Q: The target is GABA(A) receptor-associated protein: MKFLYKEEHPFEKRRCEGEKIRKKYPDRVPVIVEKAPKARIGDLDKKKYLVPSDLTVGQFYFLIRKRIHLRAEDALFFFVNNVIPPTSATMGQLYQEHHEEDFFLYIAYSDESVYGA

The starting minibinder is: NAKKKIKRVIKNAIKLIAKTIKQYLIDVALGLAKEKKKKAKKKAKEIKDDNYDELENEYPESPSELAALLRTLLQRFINEIIAILRAQ

A: All structures and binding effects here are predicted by a model, not measured in a laboratory.

Q: The first candidate combines Y52F, F77Y and E80L. What happens?

A: Binder Tyr52 hydrogen-bonds to target Glu17 in a pocket including Ile21, Leu50 and Phe104. Binder Phe77 rests on target Thr87, to which binder Glu80 hydrogen-bonds. The candidate comes out far behind in the prediction. Phe52 keeps the pocket, Tyr77 bonds to Thr87, and Leu80 shifts to target Phe77 and Ile84. Losing the Tyr52 and Glu80 hydrogen bonds may hurt, but no change is isolated.

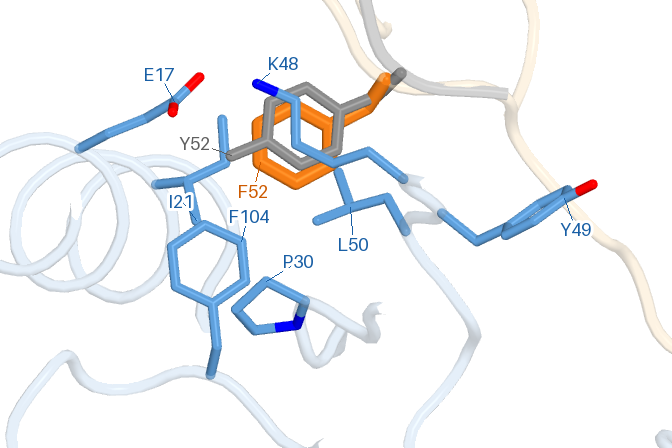
Y52F, with the old side chain gray, the new one orange, and target residues including Glu17, Ile21 and Phe104 blue. Here and below, any dashes link polar atoms that lie close in one sampled model; only those that persist from model to model count as bonds in the text.

Q: What about E54V alone?

A: Glu54, in the binder's loop, hydrogen-bonds through its backbone to target Arg67. Valine comes out ahead in the prediction, making this the parent, the design that further changes build on. It only grazes the target, but binder Asp53 and Leu55 now lie against Arg67. Its branched side chain may favor an extended backbone that seats these neighbors.

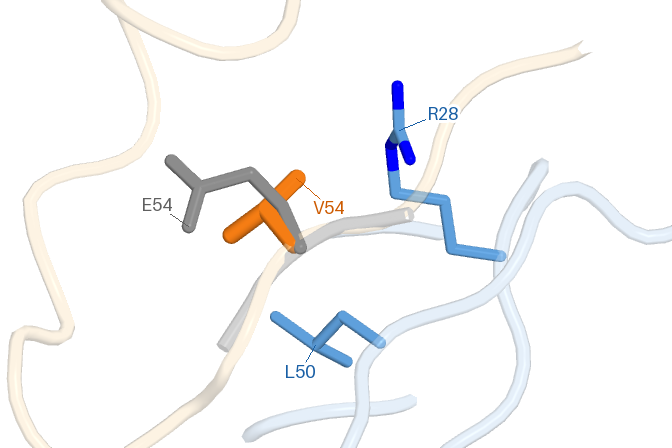
E54V beside target Arg28 and Leu50.

Q: How does that parent take N57P with L73I?

A: Loop residue Asn57 hydrogen-bonds to target Asp54, and Leu73, in the binder's third helix, covers target Gly58. The prediction puts the pair behind. Pro57 still touches target Leu55 but loses the bond, and Ile73 hardly reaches Gly58. Either loss could be responsible.

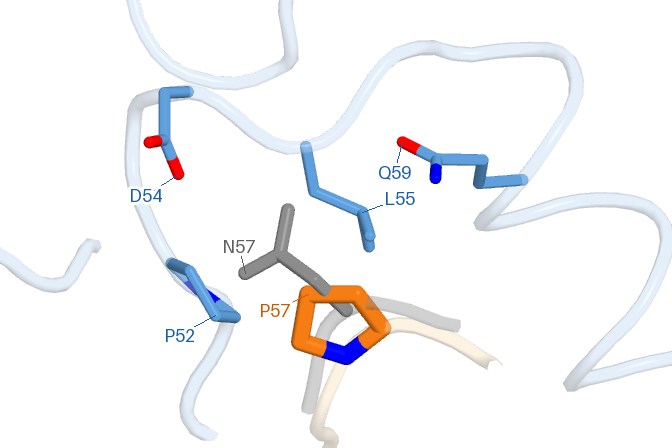
N57P near target Asp54 and Leu55.

Q: And N12H, D49M and R76L?

A: Binder Asn12 grazes target Ser88, Asp49 bonds to target Lys24 and Tyr25, and Arg76 contacts target Tyr61, Pro85 and Thr87. This candidate comes out about level, so the parent stays. His12 meets Ser88, Met49 lies on target Ile21 and Tyr25, and Leu76 on target Gly58, Tyr61 and Thr87. Nonpolar contact may offset the lost polar bonds.

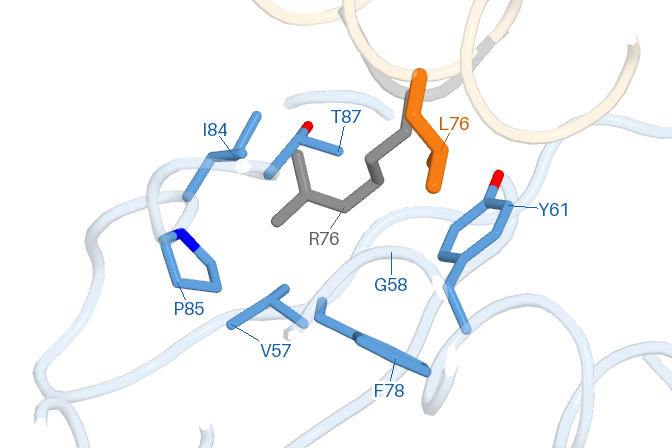
R76L among target Gly58, Tyr61 and Thr87.

Q: What do N12D and D53E do?

A: Binder Asn12 skims target Ser88, while Asp53 pairs its backbone with target Lys48 and Leu50 and forms a salt bridge with Arg67. The prediction is essentially unchanged. Asp12 touches Ser88, and Glu53 preserves the aspartate's interactions, probably explaining the tie.

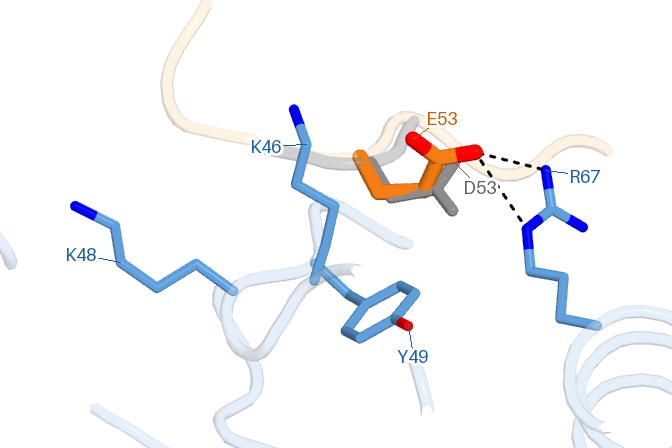
D53E with target Lys46, Lys48, Tyr49 and Arg67.

Q: What happens with T72W?

A: Thr72, in the third helix, sits against target Tyr61 and Phe62. Tryptophan comes out behind in the prediction. It keeps Phe62 and reaches target Arg65 and Ala72 but leaves Tyr61, suggesting that a bulky side chain cannot settle where threonine does.

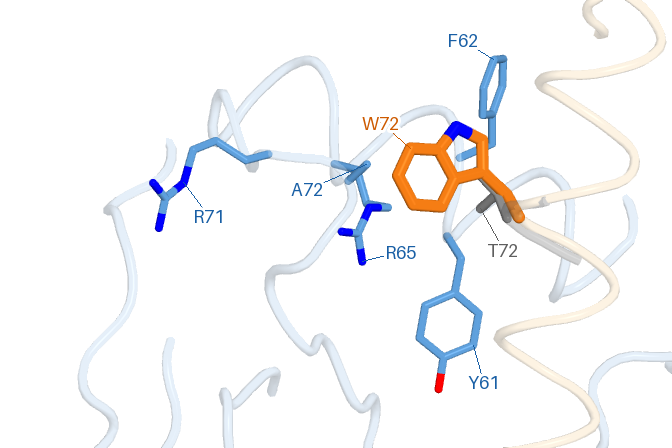
T72W near target Tyr61, Phe62 and Arg65.

Q: How about I47F, D53L and R86Y?

A: Binder Ile47 touches target Tyr25 and Arg28, Asp53 pairs with target Arg67, and Arg86 hydrogen-bonds to target Ser113. Together they fall behind the parent in the prediction. Phe47 adds target Leu50, but Leu53 loses the salt bridge and Tyr86 finds no stable partner. Binder Lys43 also nears the like-charged Arg28. Any of these could contribute.

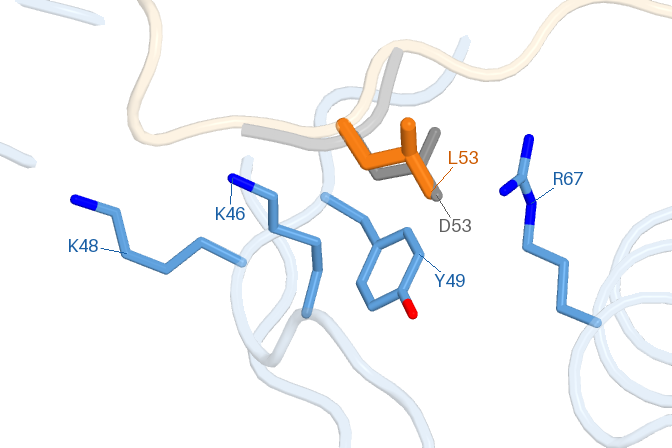
D53L beside target Lys46, Tyr49 and Arg67.

Q: And D53M by itself?

A: Binder Asp53 has both the backbone pairing and the bridge to target Arg67. Methionine comes out about even in the prediction. It retains the backbone bonds and lies along target Lys46, Tyr49 and Arg67, so the charge here appears dispensable.

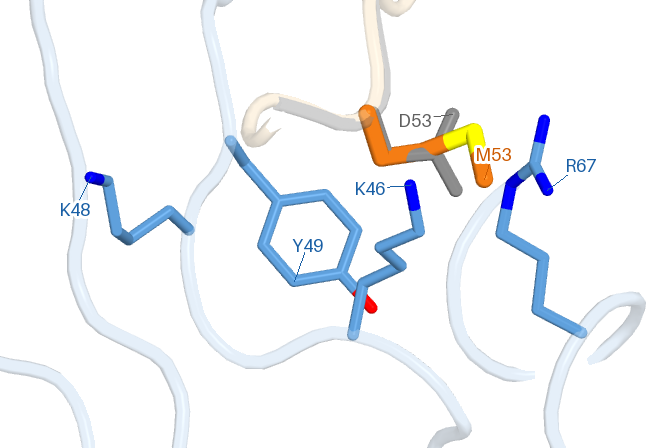
D53M alongside target Lys46, Tyr49 and Arg67.

Q: What follows from V54M, A68L and L69Y?

A: Binder Val54 skims target Arg28, Leu50 and Arg67, while Leu69 touches target Phe62 and Ala68 just reaches it. The prediction leaves this candidate far behind. Met54 lies on target Tyr25, Arg28 and Leu50, and Leu68 and Tyr69 both meet Phe62. However, binder Lys43 loses its bridge to target Asp27, and Ile47 leaves Arg28. The added bulk may displace neighbors.

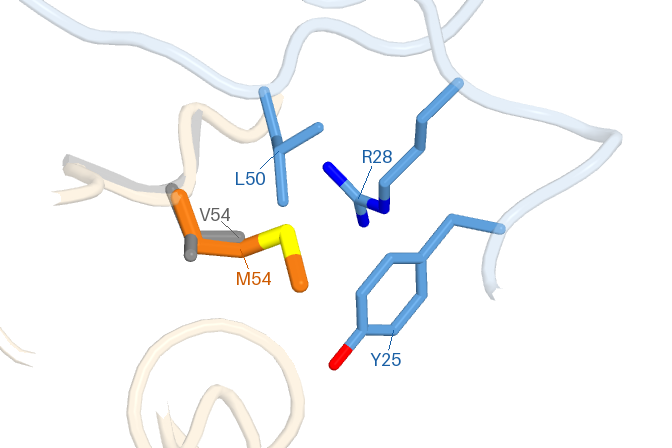
V54M near target Tyr25, Arg28 and Leu50.

Q: What does V54N do alone?

A: Binder Val54 makes only glancing contact with the target. Asparagine comes out behind in the prediction, though it brushes the same residues. Contacts do not explain this, but it fits the idea that valine helps through backbone shape.

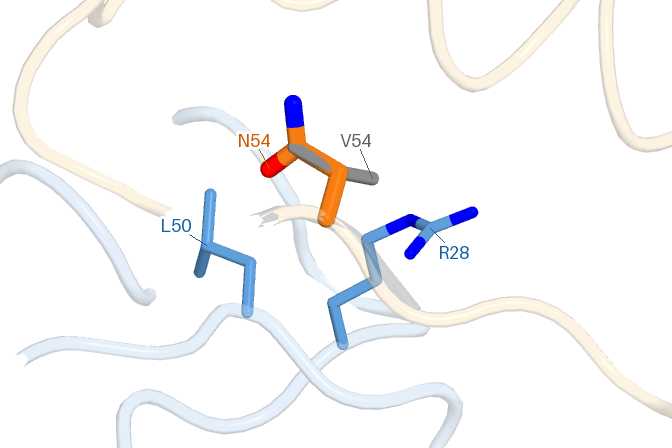
V54N next to target Arg28 and Leu50.

Q: How do T72M and E80L fare?

A: Binder Thr72 touches target Tyr61 and Phe62, and Glu80 bonds to the backbone and side chain of target Thr87. In the prediction, the pair lands behind. Met72 trades Tyr61 for target Arg65, Leu80 moves to target Phe77 and Ile84, and binder Arg86 loses target Ser113. Either change might unsettle the helix.

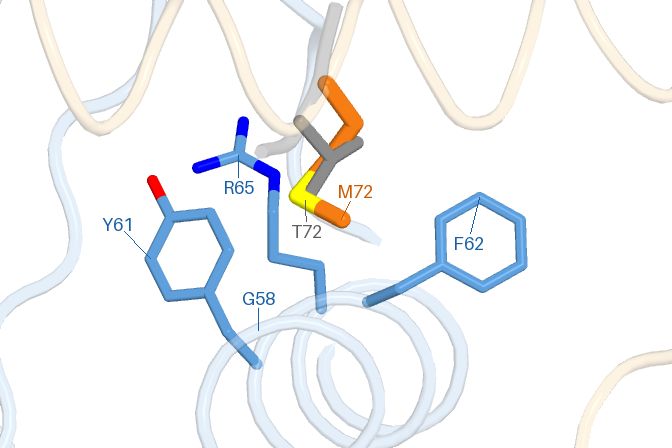
T72M among target Tyr61, Phe62 and Arg65.

Q: What about Y52L with D53F?

A: Binder Tyr52 fills its pocket and bonds to target Glu17, while Asp53 bridges to target Arg67. The candidate comes out roughly level in the prediction. Leu52 keeps only target Ile21, Lys48 and Leu50, and Phe53 keeps the backbone pairing without the bridge. Nonpolar contact and backbone bonds may suffice, though one change could be compensating for the other.

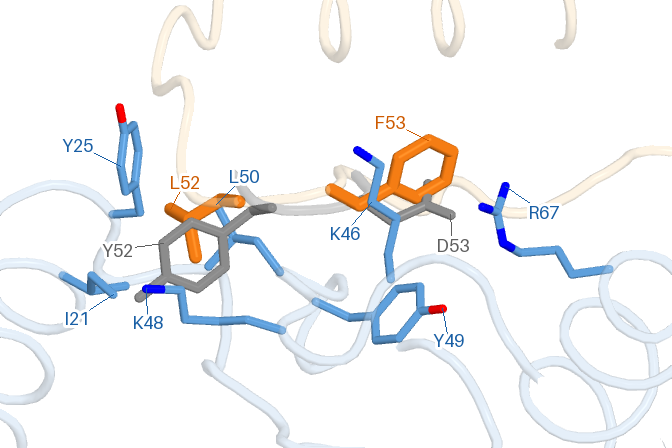
Y52L and D53F with target Ile21, Lys48, Leu50 and Arg67.

Q: And E58M with N79L?

A: Loop residue Glu58 lies on target Phe62 and Leu63. Binder Asn79 touches target Phe77 and bonds to the backbone of target Leu76. This pair comes out ahead in the prediction and becomes the parent. Met58 keeps both partners and adds target Gln59, while Leu79 keeps only Phe77. Methionine plausibly suits that nonpolar patch better than a charge, but the credit cannot be divided.

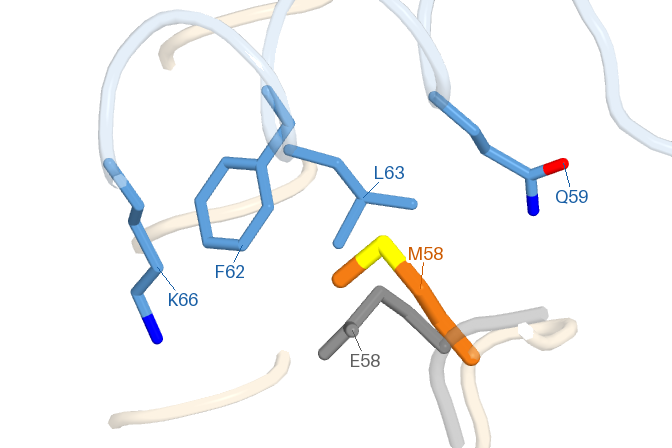
E58M near target Gln59, Phe62 and Leu63.

Q: How does this parent respond to N51K, N57R and M58F?

A: Binder Asn51 brushes target Lys46 and Lys48, Asn57 bonds to target Asp54, and Met58 spans target Gln59, Phe62 and Leu63. The prediction shows little difference. Lys51 remains peripheral, Arg57 forms a salt bridge with Asp54, and Phe58 leaves Leu63. Binder Asp49 also loses its polar bonds, so gains and losses may cancel.

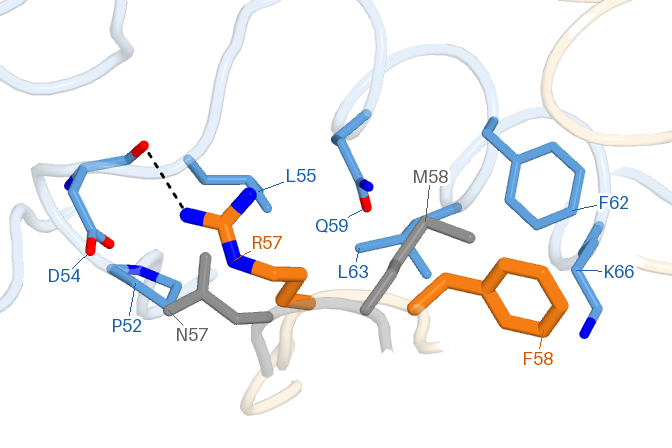
M58F and N57R with target Asp54, Gln59 and Phe62.

Q: And M58F on its own?

A: Binder Met58 again starts on target Gln59, Phe62 and Leu63. Phenylalanine comes out about level in the prediction. It touches only Phe62, suggesting that either nonpolar side chain serves against that ring.

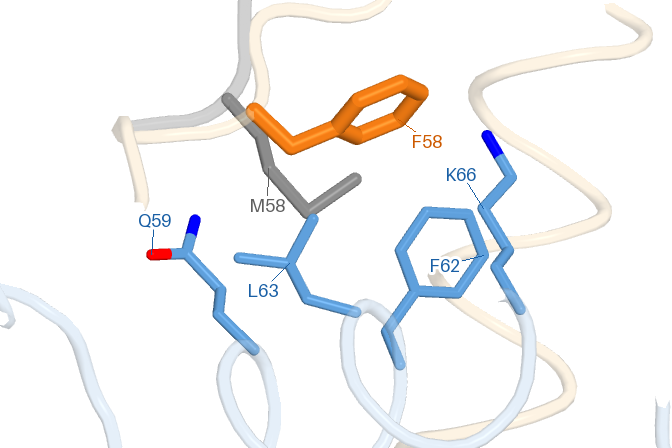
M58F beside target Phe62 and Leu63.

Q: What happens with I47L, N57P and R76G?

A: Binder Ile47 touches target Tyr25, Arg28 and Leu50, Asn57 bonds to target Asp54, and Arg76 to target Tyr61 and Leu76. The predicted result is close to a tie, and the parent stays. Leu47 keeps only Tyr25, Pro57 rests on target Leu55, and the Gly76 backbone bonds to target Thr87, perhaps balancing the lost contacts.

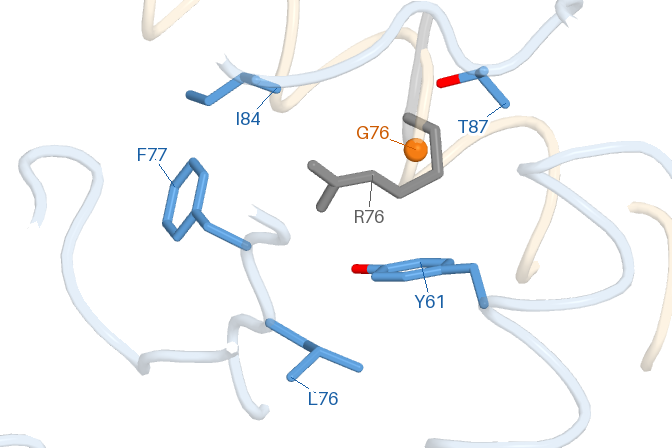
R76G near target Tyr61, Leu76 and Thr87.

Q: How about I47L, L73K and E80L?

A: Binder Ile47 has those same partners, Leu73 covers target Gly58, and Glu80 holds target Thr87. This candidate comes out far behind in the prediction. Leu47 loses target Leu50, Lys73 merely skims target Thr56 and Gln59, and Leu80 has no lasting contact. Loosening the third helix at both positions is a plausible cause.

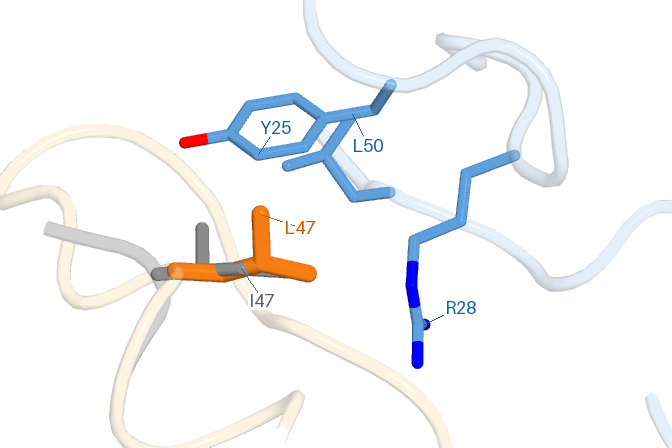
I47L with target Tyr25, Arg28 and Leu50.

Q: What do L55V and E56D do?

A: Binder Leu55 sits among target Tyr49, Phe60, Leu63 and Arg67, while Glu56 makes only faint contact. The prediction places the pair behind. Val55 keeps the backbone bonds and touches target Val51, Pro52 and Leu63, but no longer reaches Tyr49 or Phe60. Asp56 stays peripheral, so an underfilled pocket seems the likelier cause.

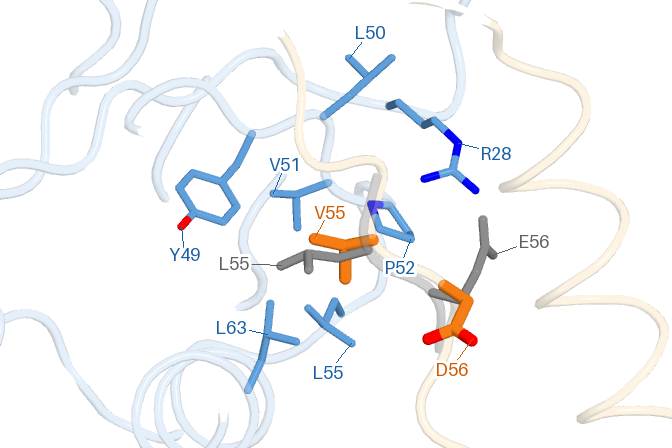
L55V and E56D among target Tyr49, Val51, Pro52 and Leu63.

Q: And N57P, R76G and L79N?

A: Binder Asn57 bonds to target Asp54, Arg76 to target Tyr61 and the Leu76 backbone, and Leu79 touches target Phe77. The combination comes out ahead in the prediction and becomes the parent. Pro57 meets target Leu55, the backbones of binder Gly76 and Phe77 bond to target Thr87, and the restored Asn79 takes over arginine's hydrogen bonds. Glycine may let the helix approach while asparagine supplies the polar contacts. The earlier tie with N57P and R76G differs at both 47 and 79, so Asn79 cannot take sole credit.

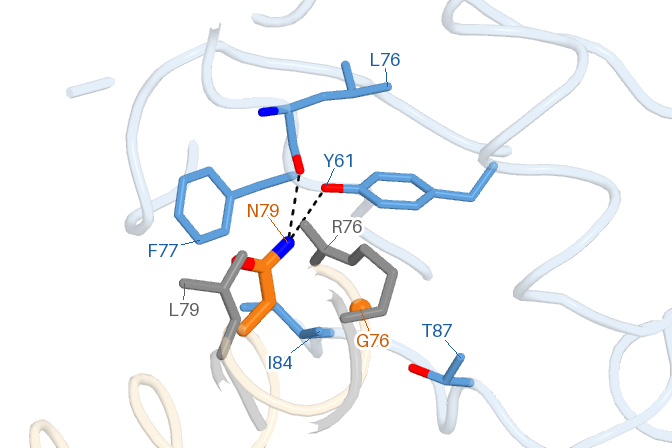
R76G and L79N with target Tyr61, Leu76, Phe77 and Thr87.

Q: Which design is best overall?

A: That candidate, which carries E54V, N57P, E58M and R76G and comes out far ahead of the start, with a confidently predicted interface: NAKKKIKRVIKNAIKLIAKTIKQYLIDVALGLAKEKKKKAKKKAKEIKDDNYDVLEPMYPESPSELAALLRTLLQGFINEIIAILRAQ

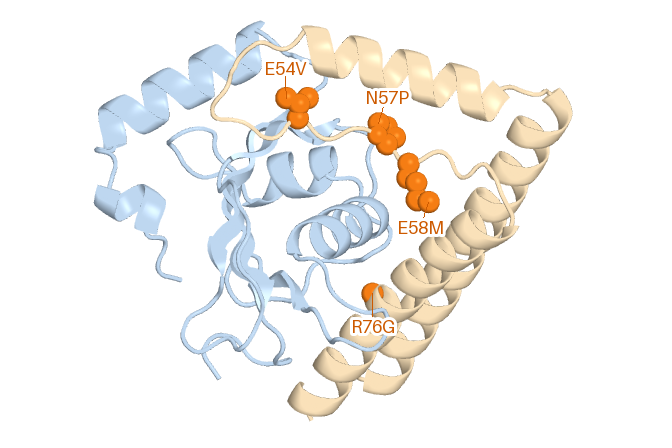
The final complex, with the target pale blue, the binder pale orange and side chains that differ from the start as orange spheres.

Q: What does this target want from a binder?

A: The predictions favor a loop that pairs its backbone with target Lys48 and Leu50 and places nonpolar side chains in the adjoining pockets. On the binder, that means tyrosine at 52, though leucine is tolerated alongside Phe53, and probably leucine at 55. Valine is preferred at 54, position 53 accepts acidic or nonpolar residues, and methionine or phenylalanine suits 58 against target Phe62.

In the third helix, they favor threonine at 72, leucine at 73, glycine at 76 together with asparagine at 79, and glutamate at 80 to hold target Thr87. They disfavor Asn54 and Trp72 in the binder. Candidates that replace Leu73, put leucine at 80, or enlarge 54, 68 and 69 together also come out behind, although that evidence rests on combined changes.